Engineer: The target is a polymerase beta nucleotidyltransferase domain-containing protein from Bacteroidota: MTNTGLNNLDIKKIQSVFNLHQEIEKAILFGSRAKGNYKTASDIDLTLVGTNLTLTIQQEIENELDDLLLPYKFDISIYHTISSIELLNHIERVGQLFFQKEKANS

The starting design is a 70-residue minibinder: QVRRLRRLLRYLRGRLRRERAALPEAERALARGEGDPEYKRFEVARVRHIIETLEIQIRVVERELRRALA

Backbone model:
Amino acid sequence: MTNTGLNNLDIKKIQSVFNLHQEIEKAILFGSRAKGNYKTASDIDLTLVGTNLTLTIQQEIENELDDLLLPYKFDISIYHTISSIELLNHIERVGQLFFQKEKANS
Amino acid sequence: QVRRLRRLLRYLRGRLRRERAALPEAERALARGEGDPEYKRFEVARVRHIIETLEIQIRVVERELRRALA
Repeated sequence: MTNTGLNNLDIKKIQSVFNLHQEIEKAILFGSRAKGNYKTASDIDLTLVGTNLTLTIQQEIENELDDLLLPYKFDISIYHTISSIELLNHIERVGQLFFQKEKANS
Repeated sequence: QVRRLRRLLRYLRGRLRRERAALPEAERALARGEGDPEYKRFEVARVRHIIETLEIQIRVVERELRRALA
């Protein structure tokens, strides 16, 4: 990942939260931090890929991210629920792989 | 589990109110044409998607709550 405004320690803390949830196959950073036009107060926009992801799991992840006490606001979504072509195109153009579950093969 | 469903519904409705309040500002920014229009379209699309997701979540939780109270 490049030019996101996130330091490596914060990235590792966030990735550790994702690693606790086996339903997450990968997470894609998008939005201003992925594009490189972020401001200091910009949200961290992450979309989660995984067929078993539910809104309950999303809420658990959001709470766990909040517990990290990092100075960021997280905007979490589930990729397979996105129907907006504009949002999908943005993710395709600027999205950066943020997390991928190791040994995600069955 | 009626209490858990009611708490979740309150949370989702609160979030929906906040995102709906944010949408007109994102739309006005796009209409003004200042800055990168592709990024402004993304901002509108992001807020619209969050609203759509919340509306779906709320309908599902409302249905589950009705079934739990039946």

How does it sit?

Analyst: All structures and binding outcomes here are computed, not measured. The binder's second helix lays F42 against target F30, G31, L87 and H90, and H49 against target T81, I82 and L87, while its R46 pairs with target D75. From the first helix, Y11 and R15 reach target E62.

Engineer: Binder V60, on the second helix, has no stable target contact. Does V60Q hurt binding?

Analyst: No, it is predicted to help, and this variant becomes the parent. Q60 only grazes target L55, but binder Q57 gains a hydrogen bond to target Q59 and binder Y39 meets target K35, so the benefit may be indirect.

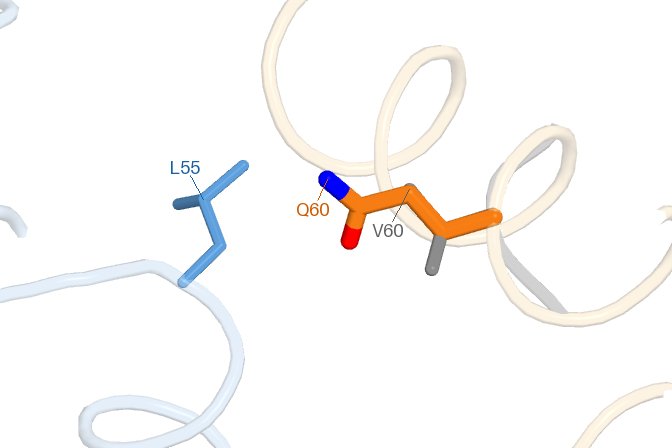
V60Q near target L55, with the old binder overlaid on the new pose, the old side chain gray, the new orange and the target blue. Only one of the repeated predictions is pictured each time, with dashes for its possible hydrogen bonds; the text counts only contacts that most of the models share.

Engineer: In this parent, binder Y11 has no lasting contact. Does the Y11K variant bind less well?

Analyst: No, it is predicted to bind better, and the swap stays. K11 forms a salt bridge with target D66, probably giving the first helix a useful anchor.

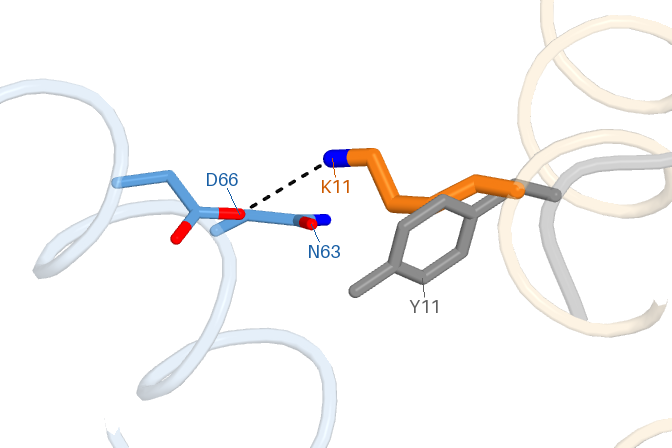
Y11K with target N63 and D66.

Engineer: Binder A45 brushes target S84, E86 and L87. What is the net effect of A45Y?

Analyst: A large predicted loss, so alanine stays. Y45 rests on target S84 and E86, while binder Y39 loses its contacts with target S32 and H90. The bulky ring may shift the helix.

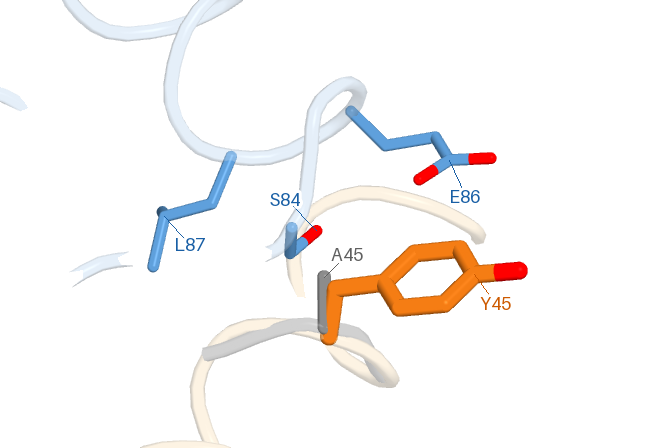
A45Y with target S84, E86 and L87.

Engineer: Binder F42 and H49 keep their starting contacts, sharing target L87. Is F42Y with H49M likely to be harmful?

Analyst: Yes, modelled binding falls, and neither is kept. Y42 retains the same partners, while M49 loses target T81. This variant alone cannot separate the swaps.

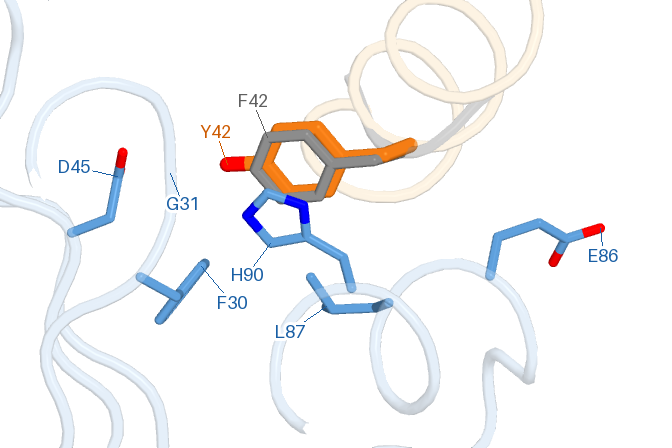
F42Y with target F30, G31, D45, E86, L87 and H90.

Engineer: Does F42Y alone, in that same patch, hurt binding?

Analyst: No, predicted binding is essentially unchanged, and the parent stands. The ring loses target G31, and binder Y39 its hydrogen bond to target S32, apparently at little cost. That points to H49M in the previous loss, perhaps because histidine fits better beside polar target T81.

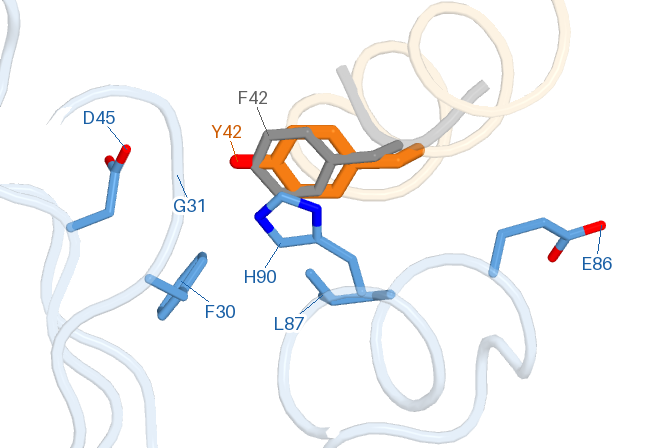
F42Y with target F30, G31, D45, E86, L87 and H90.

Engineer: Binder R15 forms salt bridges with target E62 and D75. Does the R15K variant bind less well?

Analyst: No, it is expected to bind about as well, and isn't adopted. K15 pairs only with target E62, so keeping the positive charge may be enough.

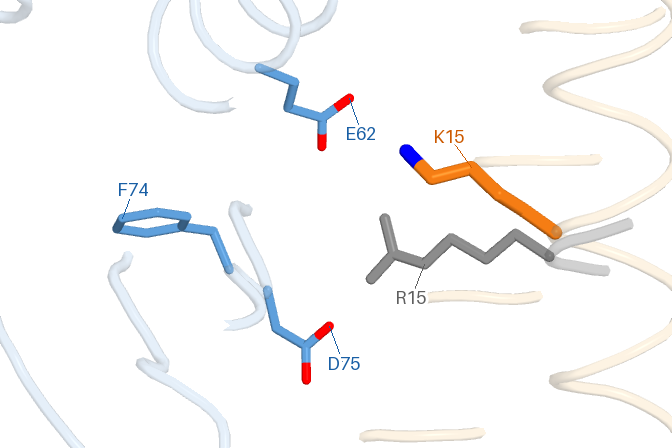
R15K with target E62, F74 and D75.

Engineer: Back at the two binder rings around target L87, what is the net effect of F42L with H49W?

Analyst: A large predicted loss, so both are dropped. No reliable pose emerges, leaving no contacts to explain it.

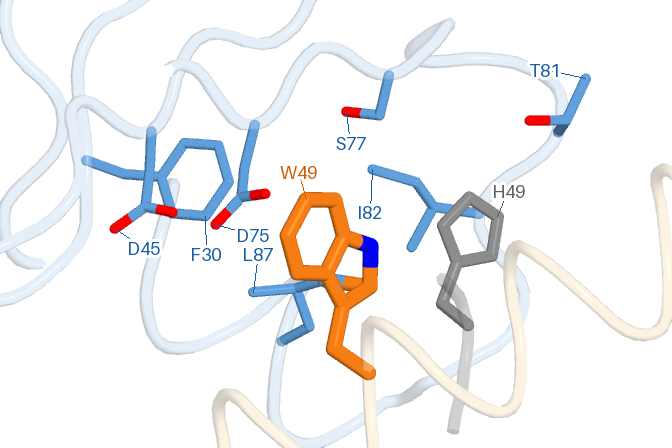
H49W with nearby target residues, including T81, I82 and L87.

Engineer: Is F42Q likely to be harmful, replacing the ring that lies on target F30, G31, L87 and H90?

Analyst: Yes, predicted binding weakens, and F42 stays. Q42 keeps only target H90, and binder Y39 and H49 lose contacts, although R41 and R46 gain some. A polar amide probably cannot cover this largely nonpolar patch as a ring does.

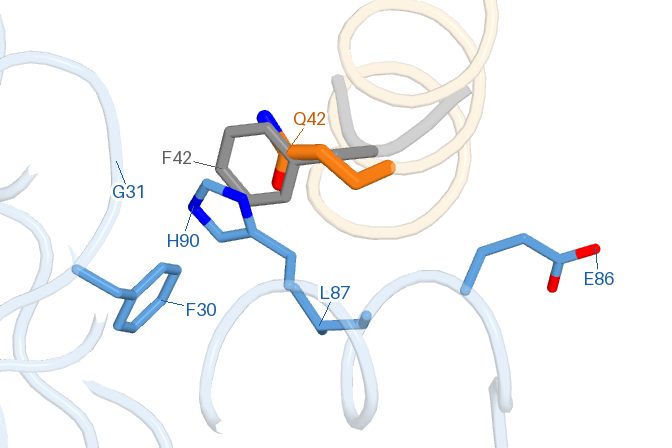
F42Q with target F30, G31, E86, L87 and H90.

Engineer: Binder Q57 rests on target L55, and R15 still pairs with target E62 and D75. Does R15K with Q57M hurt binding?

Analyst: No, it helps in the prediction, and both carry forward. K15 keeps target E62, while M57 spreads across target L55, Q58 and Q59. Since R15K alone is neutral, methionine's flexible, nonpolar chain probably supplies the gain.

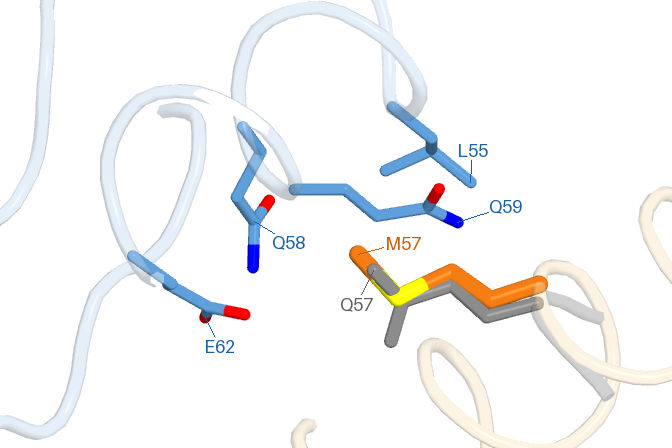
Q57M with target L55, Q58, Q59 and E62.

Engineer: Binder I56 sits beside M57, also against target L55. Does the variant with I56V and M57A bind less well?

Analyst: Yes, less well by prediction, so neither stays. V56 still meets target L55, but A57 only skims L55 and Q59. Lost packing at 57 is a plausible cause, though neither swap is isolated.

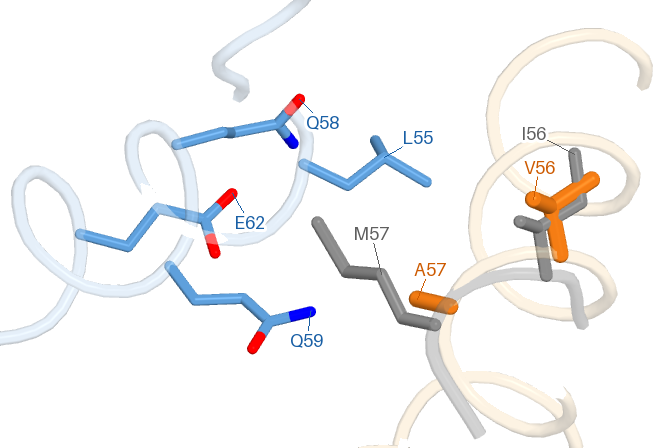
M57A and I56V with target L55, Q58, Q59 and E62.

Engineer: What is the net effect of F42N with H49N, replacing both binder rings that touch target L87?

Analyst: A large computed loss, and the parent stands. The pose is too uncertain to read contacts from, but small polar side chains may be unable to replace the rings' packing.

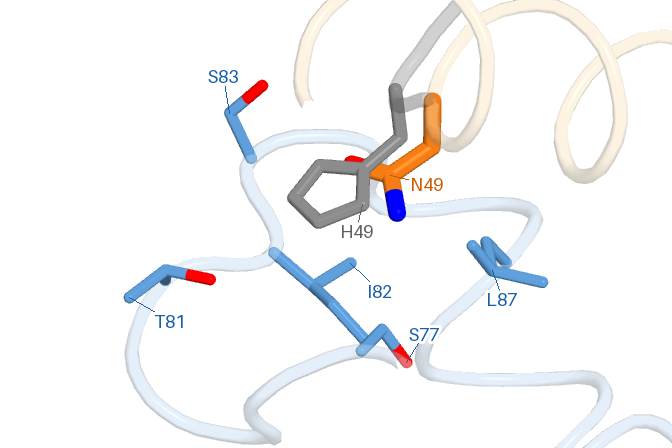
H49N with target S77, T81, I82, S83 and L87.

Engineer: Binder G14, in the first helix, makes no consistent contact. Is G14A likely to be harmful?

Analyst: No, it is predicted to be neutral, and isn't kept. Alanine generally favors helices, but it doesn't engage the target here either.

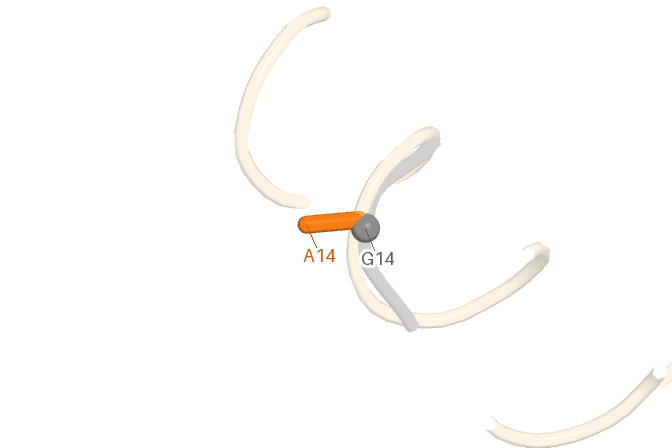
G14A, with no target residue close enough to draw.

Engineer: Binder Y39 hydrogen-bonds to the backbone of target S32 and leans on target K35 and H90. Does Y39E hurt binding?

Analyst: No, modelled binding hardly changes, and the parent remains. E39 forms a salt bridge with target K35 while binder D36 loses its own, so gains and losses may cancel.

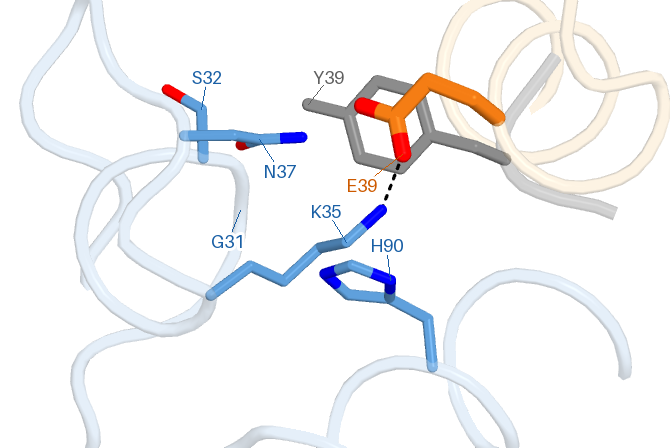
Y39E with target G31, S32, K35, N37 and H90.

Engineer: Binder E19 has no regular partner, E38 pairs with target R93, and Y39 sits as before. Does the variant with E19K, E38R and Y39E bind less well?

Analyst: No, it is predicted to bind better, and becomes the parent. K19 bridges to target D43 and D75, and binder K15 now engages target D75 and the F74 backbone. E39 again takes target K35 from binder D36, and R38 lies against target R93 despite their like charges. Matching the acidic patch may explain the gain, but neither E19K nor E38R appears alone.

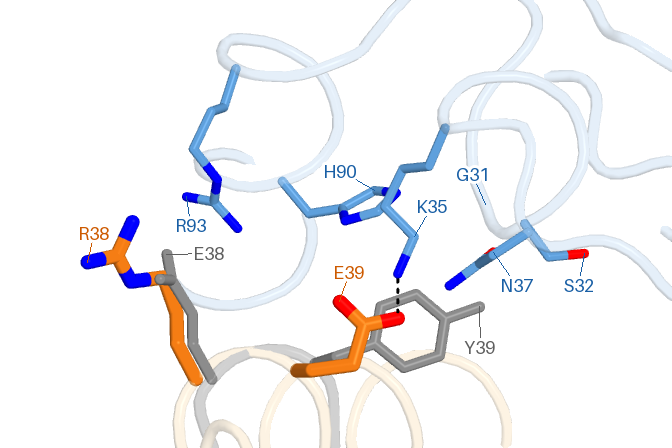
Y39E and E38R with nearby target residues, including K35, H90 and R93.

Engineer: Binder K15 holds target F74 and D75, I50 also touches D75, and F42 covers the patch around target F30. What is the net effect of K15R, F42P and I50V?

Analyst: A net loss in predicted binding, so none stays. R15 turns to target E62, V50 keeps target D75, and P42 meets only target E86 and H90. Proline removes the aromatic ring and can distort a helix, making it a suspect, though the swaps aren't separated.

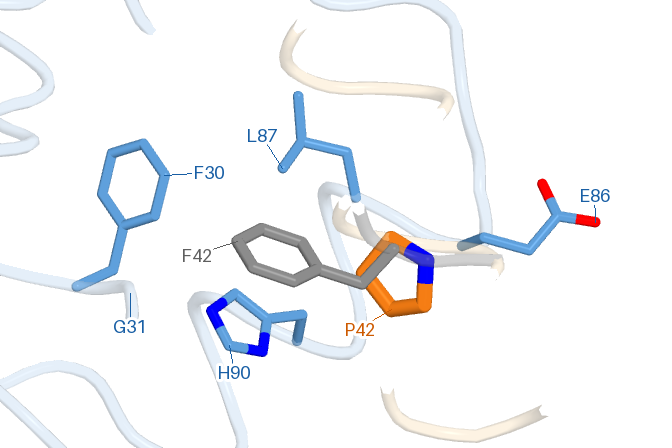
F42P with target F30, G31, E86, L87 and H90.

Engineer: Binder E52 has no steady partner on the target. Is E52K likely to be harmful?

Analyst: No, the prediction is neutral, and E52 stays. K52 just brushes target T81 and S83, and binder L8 gains contact with target Q59, apparently too little to matter.

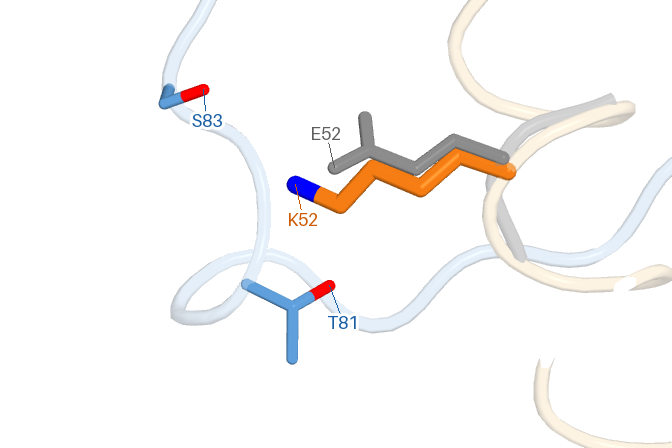
E52K with target T81 and S83.

Engineer: Which design comes out best?

Analyst: The one carrying Y11K, R15K, E19K, E38R, Y39E, Q57M and V60Q: QVRRLRRLLRKLRGKLRRKRAALPEAERALARGEGDPREKRFEVARVRHIIETLEIMIRQVERELRRALA

It is predicted to bind far better than the start, with a confidently modelled interface.

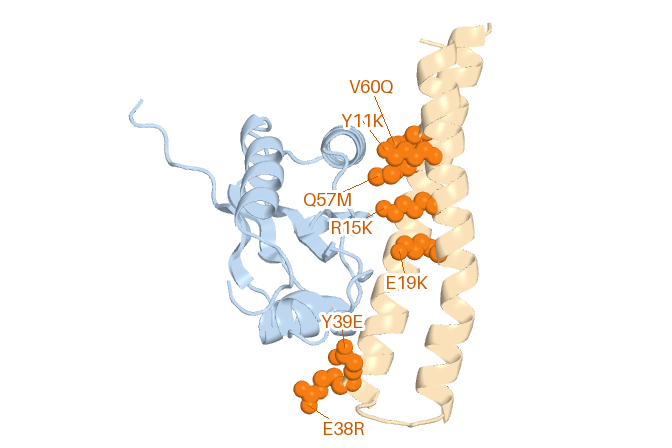
The final complex, with the target pale blue, the binder pale orange and side chains that differ from the start as orange spheres.

Engineer: What does this target want from a binder?

Analyst: The predictions favor an aromatic ring at binder position 42 against target F30, L87 and H90, histidine at 49 against target I82 and L87, and nonpolar packing from I56 and M57 around target L55. They also favor positive charges at binder 11, 15, 19 and 46, facing target D66, D75, D43 and D45, and glutamine over valine at 60. Binder 39 accepts tyrosine or glutamate beside target K35. They argue against a bulky ring at 45, nonaromatic residues at 42, and shortening 56 and 57 together.